Designing a nanobody against a PqqD family chaperone

The target is a lasso peptide biosynthesis PqqD family chaperone from Gammaproteobacteria, possibly a single domain of it.

Target sequence: MLNINKTIKRTEGIVEVVIDGELVMMSIENGAYYGLDTVASRVWELIEKPQTIKAICEQLLEEFDVTKEQCLEDIFTFLNSMDEQKVIDIVN

Starting nanobody, numbered sequentially rather than by an antibody scheme: QVQLQESGGGLVQPGGSLRLSCAASGTLENIPALGWYRQAPGKERELVASITSREKTIYAESVEGRFTISRDNVKNTLYLQMNSLKPEDTAMYYCRDFFRGSWGQGTQVTVSS

Predicted complex (target, then binder):
Amino acid sequence: MLNINKTIKRTEGIVEVVIDGELVMMSIENGAYYGLDTVASRVWELIEKPQTIKAICEQLLEEFDVTKEQCLEDIFTFLNSMDEQKVIDIVN
Amino acid sequence: QVQLQESGGGLVQPGGSLRLSCAASGTLENIPALGWYRQAPGKERELVASITSREKTIYAESVEGRFTISRDNVKNTLYLQMNSLKPEDTAMYYCRDFFRGSWGQGTQVTVSS
Repeated sequence: MLNINKTIKRTEGIVEVVIDGELVMMSIENGAYYGLDTVASRVWELIEKPQTIKAICEQLLEEFDVTKEQCLEDIFTFLNSMDEQKVIDIVN
Repeated sequence: QVQLQESGGGLVQPGGSLRLSCAASGTLENIPALGWYRQAPGKERELVASITSREKTIYAESVEGRFTISRDNVKNTLYLQMNSLKPEDTAMYYCRDFFRGSWGQGTQVTVSS
């Protein structure tokens, strides 16, 4: 269901902390921790306020040496799993 | 924390099939997203397929319809079934934990005519 025109925002109630240079998200509702690597951490930072997937990808392409196709595939994987874990909301 | 080990690569003729396995040392069920990447000589590592804990999948356009990713929480293993293999599928294949950024050591797939 994700496409580049969908808007992503953080779900309220997610707590974050940096451990050993990596972002760790905690969902109090889910009782779970999610460690994030550098790219996933950057995606999380970019959605501090609502952003389209297109905008997220455009920013990542400026910061990382990846193709647009690879960037979108990685982003969709991250966002699908984050949606499943209820740490983001998808807004149309 | 989760260690990943790929296996199942080999030499195969065009049109053939292979099934790659990725064994995890931890519980696969707790990993929110896993995937297979490949890297051909002189090229960047690219996503082949990914799967979430609820089994939502994404495939690279070049493999869609030919490859199938799956995960088995009982055997604690990630799979990639590769059918209708082409010479351009020749690469080292890696499994990846998307959230921790962990990679396996890779298994070689060679499709030779």

All structures and binding outcomes here are computed predictions, and none was measured experimentally.

Round 1 tried F99L in the nanobody's CDR3, which was expected to reduce affinity. F99 had packed against the target's Y34, L36, S81 and M82, while its backbone hydrogen-bonded to that of target D37. With leucine, the model could not place the nanobody reliably. Leucine is also hydrophobic, so the missing ingredient was probably the ring's size and flat surface.

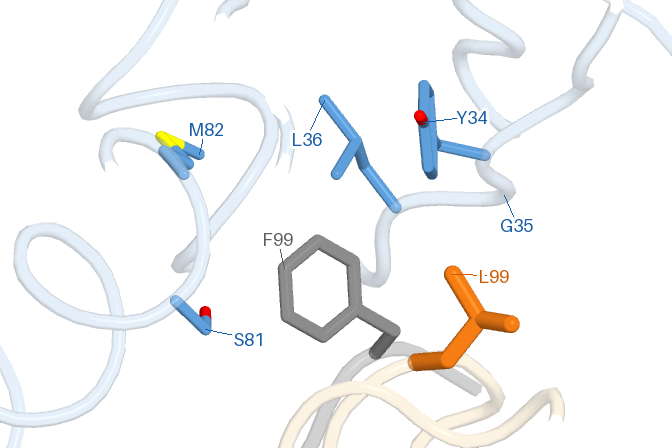
F99L overlaid on the parent pose near target Y34, L36, S81 and M82, with the old side chain gray, the new one orange and target residues blue. Each close-up shows one of several predicted models, with close polar atoms joined by dashes; some don't hold up in repeat predictions, and the text doesn't count them.

Round 2 combined I58L+F99A, and predicted affinity fell. In CDR2, I58 had rested against target F76, but the variant had no dependable binding position. Alanine removes even more of the ring at 99 than leucine does, making it the likelier cause, though I58L was not tested separately.

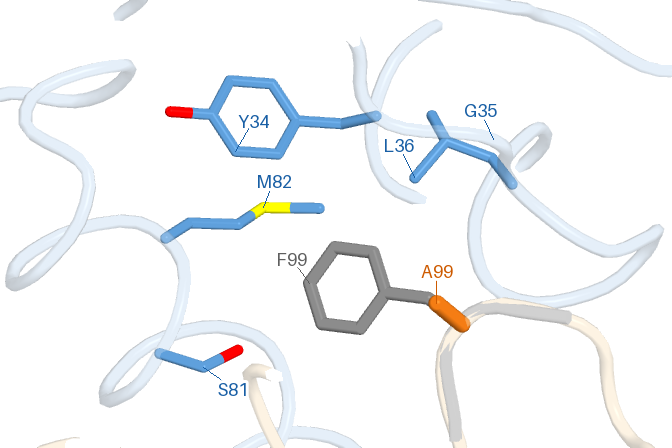
F99A overlaid on the parent pose near target Y34, L36, S81 and M82.

Round 3 made Y59D in CDR2, leaving expected affinity about the same. Tyrosine and aspartate both only grazed target E73, so this position seemed too peripheral for a new charge to matter. The starting design remained the parent sequence.

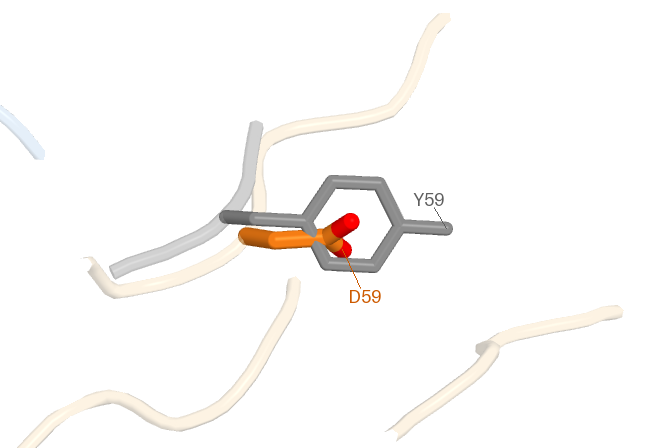
Y59D, with no target residue close enough to draw.

In round 4, S53Q+F98T was expected to weaken binding. S53 in CDR2 had hydrogen-bonded to target Q85, and F98 in CDR3 had lain against D74, T77 and F78 on a target helix. The variant's placement was uncertain. A small, polar threonine would cover much less of that helix, although the longer glutamine could also have contributed.

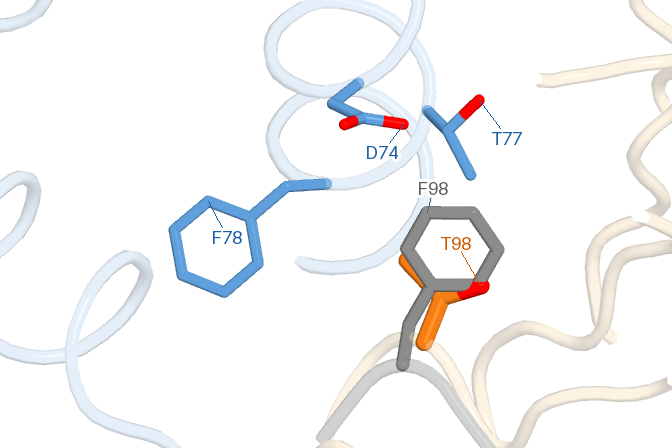
F98T beside target D74, T77 and F78.

Round 5 tested F99W, which was expected to enhance affinity greatly. Tryptophan kept the phenylalanine's packing partners and the backbone bond to target D37, and reached further to target M25, F78 and Q85. It also formed a hydrogen bond to target S81. The larger ring system appeared to fill this mostly hydrophobic pocket better, and its NH offers a donor that phenylalanine lacks. This variant became the parent sequence.

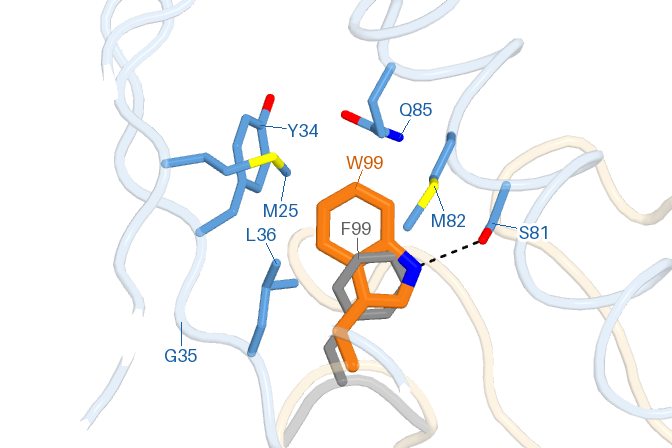
F99W among target M25, Y34, L36, S81, M82 and Q85.

Round 6 brought S50N+W99R and a steep drop in predicted affinity. S50 in CDR2 had packed against target T77 and hydrogen-bonded to it, and the mutant complex could not be modelled with confidence. Arginine would put a charge into the greasy pocket that tryptophan had filled, a plausible cause, though asparagine may also have crowded T77.

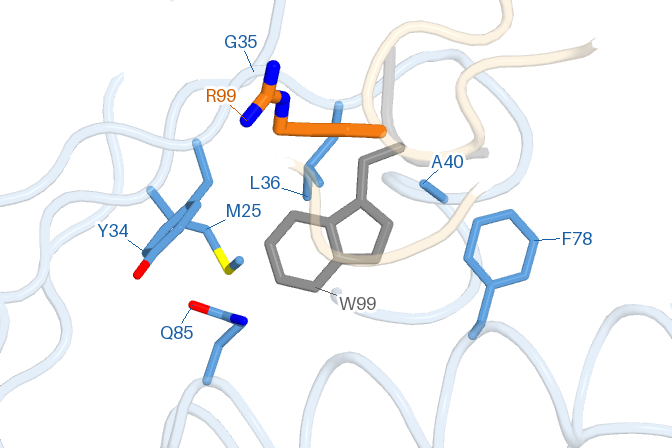
W99R overlaid on the parent pose near target M25, Y34, L36, F78 and Q85.

With A33W+F98L in round 7, affinity was expected to fall sharply. A33 in CDR1 had only brushed target T77 and S81, and no convincing arrangement emerged for the variant. Tryptophan may have been too bulky for that gap, or leucine a poor substitute for the ring lying on the target helix.

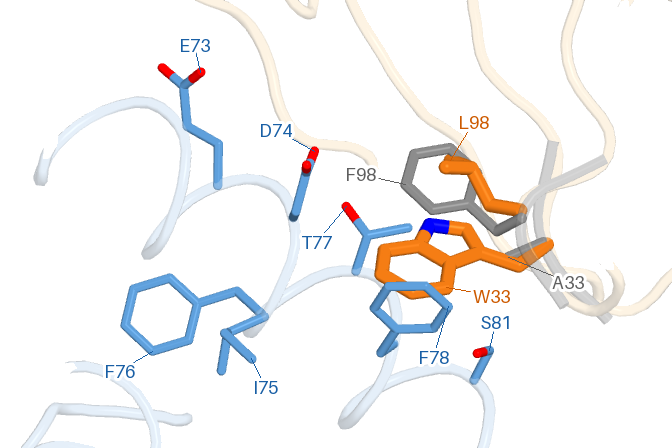
F98L and A33W overlaid on the parent pose near target D74, T77, F78 and S81.

Round 8 paired I58K+W99L, which was expected to reduce affinity substantially. I58 had packed on target E73 and F76 in the parent sequence, but the variant never settled into a reliable position. Any attraction between lysine and E73 was apparently insufficient, and the result echoed round 1, where leucine also replaced an aromatic at 99.

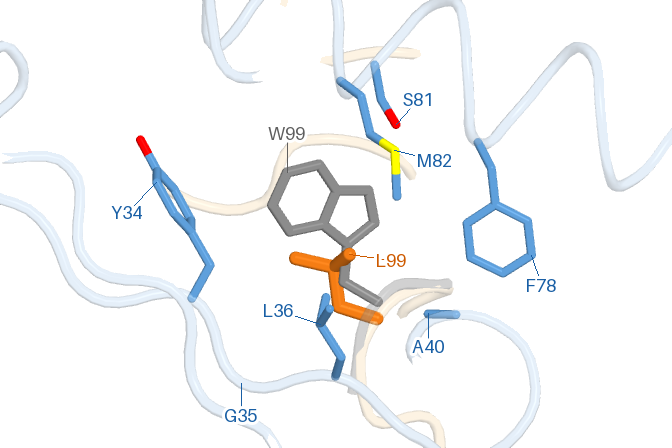
W99L overlaid on the parent pose near target Y34, L36, F78, S81 and M82.

Round 9 introduced G101D in CDR3, and predicted binding became far weaker. Glycine had made only marginal contact with target D37, yet replacing it left the binding geometry uncertain. The new carboxylate may have been repelled by D37, or the loop may have needed glycine's compactness and flexibility.

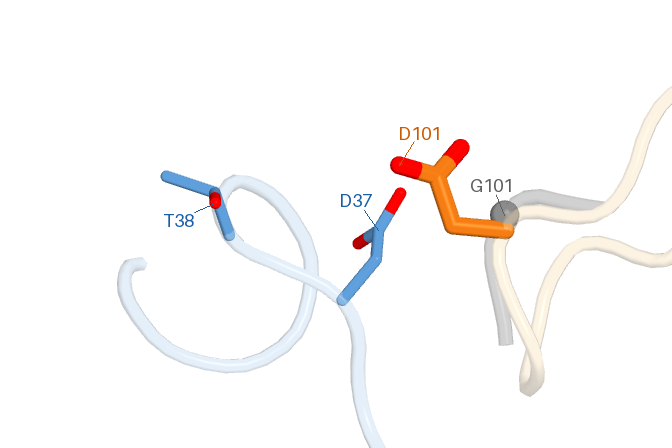
G101D overlaid on the parent pose near target D37 and T38.

In round 10, I58V+R100Y made little difference to expected affinity. Valine still packed on target E73 but no longer reached F76. In CDR3, R100 had formed a salt bridge with target E22, whereas tyrosine hydrogen-bonded to E22 and packed against it and target G35. Either both changes were mild or they offset each other, and neither was kept.

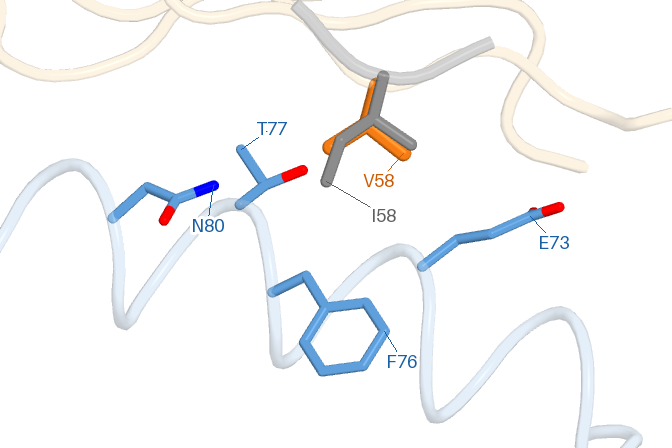
I58V beside target E73, F76, T77 and N80.

Round 11 tried F98S+R100K, and the model predicted lower affinity. Serine only skimmed target T77, giving up the ring's packing on D74, T77 and F78. Lysine lay against target G35 without the salt bridge to E22. Elsewhere, nanobody I58 gained contact with T77, and nanobody E61 moved away from the like-charged target E69. Since round 10 had tolerated losing the salt bridge, the missing ring was the stronger suspect.

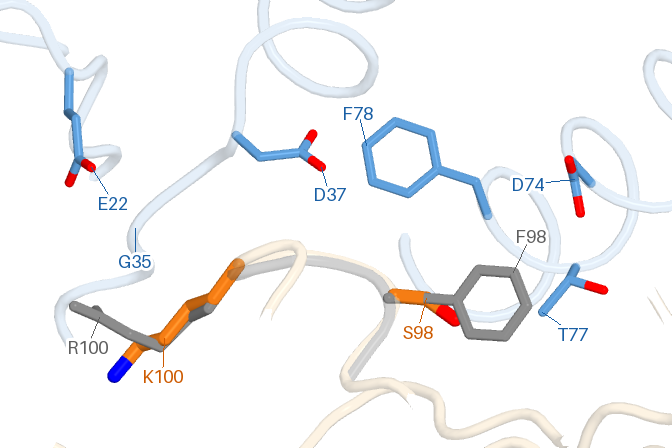
F98S and R100K with target E22, G35, D74, T77 and F78.

The mutations in round 12, P32Q+T52Y, were expected to cut affinity severely. P32 in CDR1 had packed on target Q85. T52 in CDR2 had nestled against target N80, S81 and E84, hydrogen-bonding to E84. The model found no trustworthy fit for the variant. Tyrosine could have overfilled the threonine's site, and losing proline could have loosened CDR1, but the two effects could not be separated.

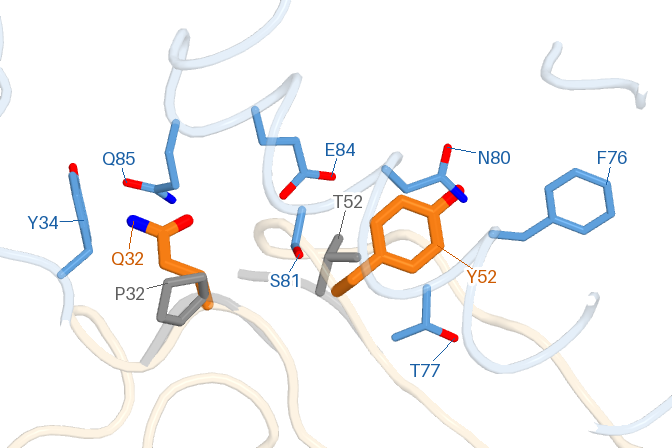
T52Y and P32Q overlaid on the parent pose near target Y34, N80, S81, E84 and Q85.

Round 13 changed CDR2 with S53K+R54G, and predicted affinity held roughly steady. S53 had hydrogen-bonded to target E84 and Q85, which lysine only approached. Glycine lost the arginine's packing on E84 but preserved the backbone hydrogen bond to it. These side chains therefore seemed dispensable, and the parent sequence stayed unchanged.

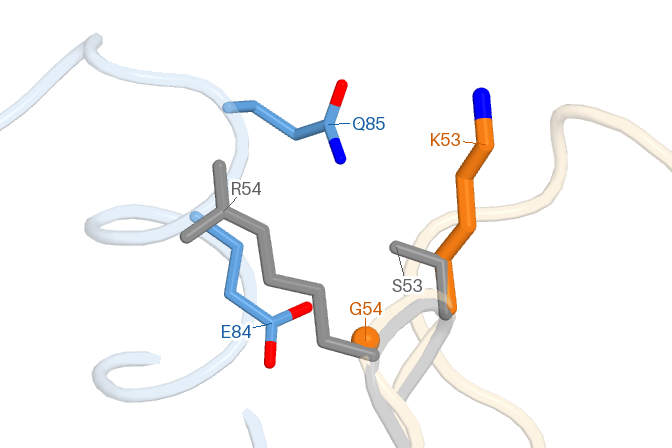
S53K and R54G beside target E84 and Q85.

Round 14 tested P32I+R100G, with a large expected loss of affinity. The parent's proline had contacted target Q85 and its arginine target E22, but the variant could not be positioned with any certainty. Removing proline and adding glycine both give a backbone more freedom, so either loop may have lost its shape. This was also the second setback involving P32.

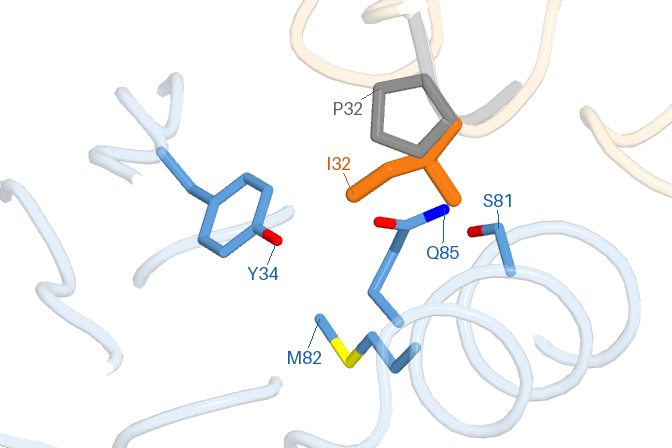
P32I overlaid on the parent pose near target Y34, S81, M82 and Q85.

In round 15, G101E was expected to reduce affinity drastically. As with aspartate, replacing the glycine next to target D37 left the complex poorly defined. A longer acidic side chain was no remedy, though charge repulsion and a need for glycine both remained possible explanations.

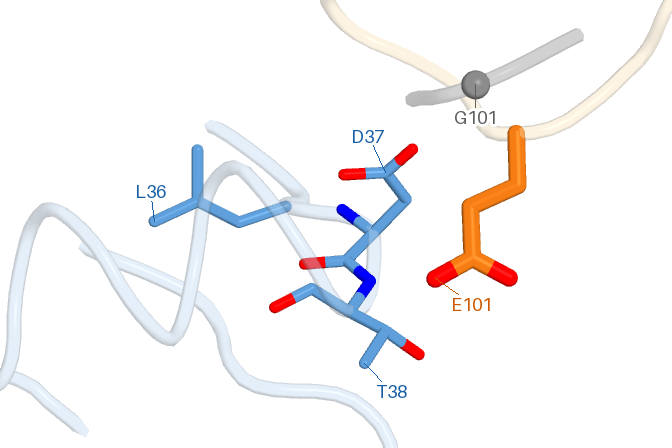
G101E overlaid on the parent pose near target L36, D37 and T38.

Round 16 made R100S alone, and expected affinity was essentially unchanged. Serine gave up the salt bridge to target E22 and made just glancing contact with target G35 and D37. The bridge thus seemed to contribute little, as is common for charge pairs exposed to water. The mutation was not adopted in this round.

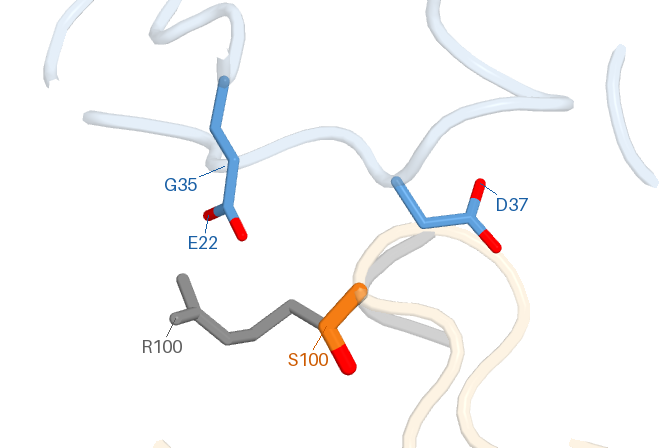
R100S beside target E22, G35 and D37.

Round 17 combined R54G+R96Y, and predicted affinity dropped heavily. R54 had contacted target E84, while R96 in CDR3 had formed a salt bridge with target D37. No reliable binding mode was found. Because R54G had been tolerated alongside S53K, suspicion fell on R96Y, which removed a positive charge from an acidic part of the interface.

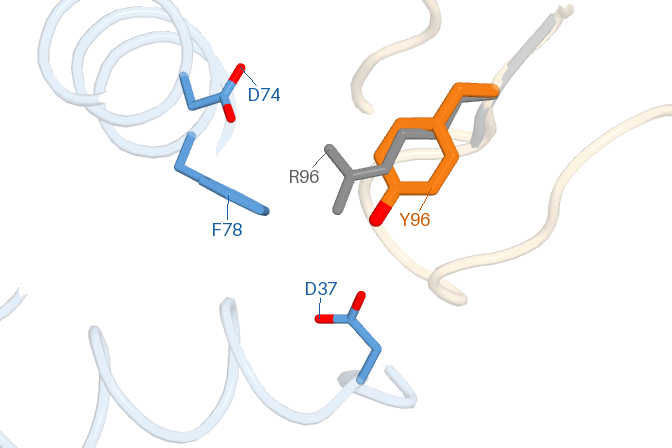
R96Y overlaid on the parent pose near target D37, D74 and F78.

Round 18 tried E29Y+R100S, which was expected to enhance affinity. E29 in CDR1 had made no consistent contact, whereas tyrosine packed on A32 in a target strand. Serine at 100 again only brushed target G35 and D37. Elsewhere, nanobody R96 added a salt bridge to target D74, the backbone of nanobody R45 hydrogen-bonded to target Q70, and nanobody E61 moved away from target E69. The nanobody's S53 lost its bond to target E84, and its I58 lost contact with target E73. Since R100S alone had been neutral, E29Y probably drove the gain, perhaps by adding packing and removing a negative charge near an acidic target. Both mutations were kept.

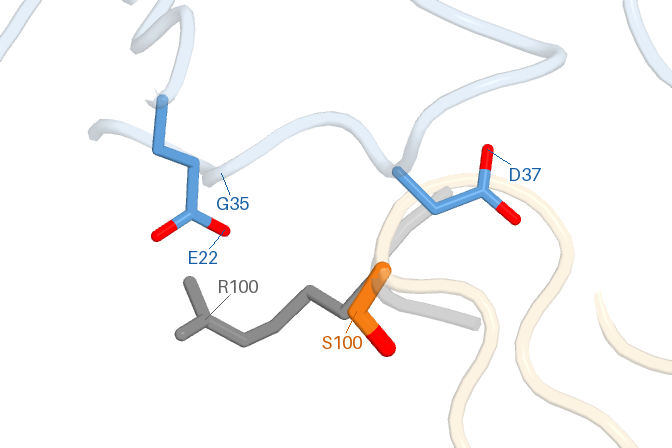
R100S with target E22, G35 and D37.

The best design overall carried E29Y+F99W+R100S. Its predicted affinity was far higher than that of the starting nanobody, with moderate confidence in the modelled interface.

Final sequence: QVQLQESGGGLVQPGGSLRLSCAASGTLYNIPALGWYRQAPGKERELVASITSREKTIYAESVEGRFTISRDNVKNTLYLQMNSLKPEDTAMYYCRDFWSGSWGQGTQVTVSS

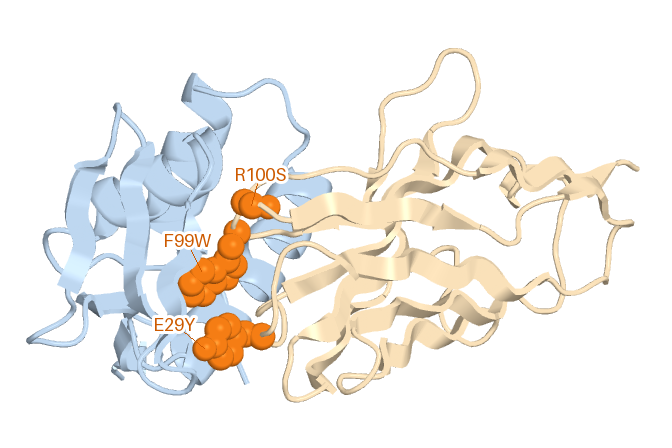
The whole final complex, with the target pale blue, the nanobody pale orange and side chains that differ from the start shown as orange spheres.

For this target, the predictions favored above all a large aromatic at nanobody position 99, with tryptophan filling the pocket around target Y34, L36, F78 and M82 and hydrogen-bonding to S81. They also favored tyrosine at 29 against target A32. Evidence from paired mutations supported keeping phenylalanine at 98 on the target helix, arginine at 96 by target D37 and D74, and proline at 32, and more tentatively the small hydroxyl side chains of S50 and T52 beside target T77 and E84. Nanobody positions 53, 54, 59 and 100 tolerated some substitutions. The changes to avoid were smaller or charged residues at 99, acidic replacements for G101 and, less certainly, loss of the ring at 98 or added bulk at 33 and 52.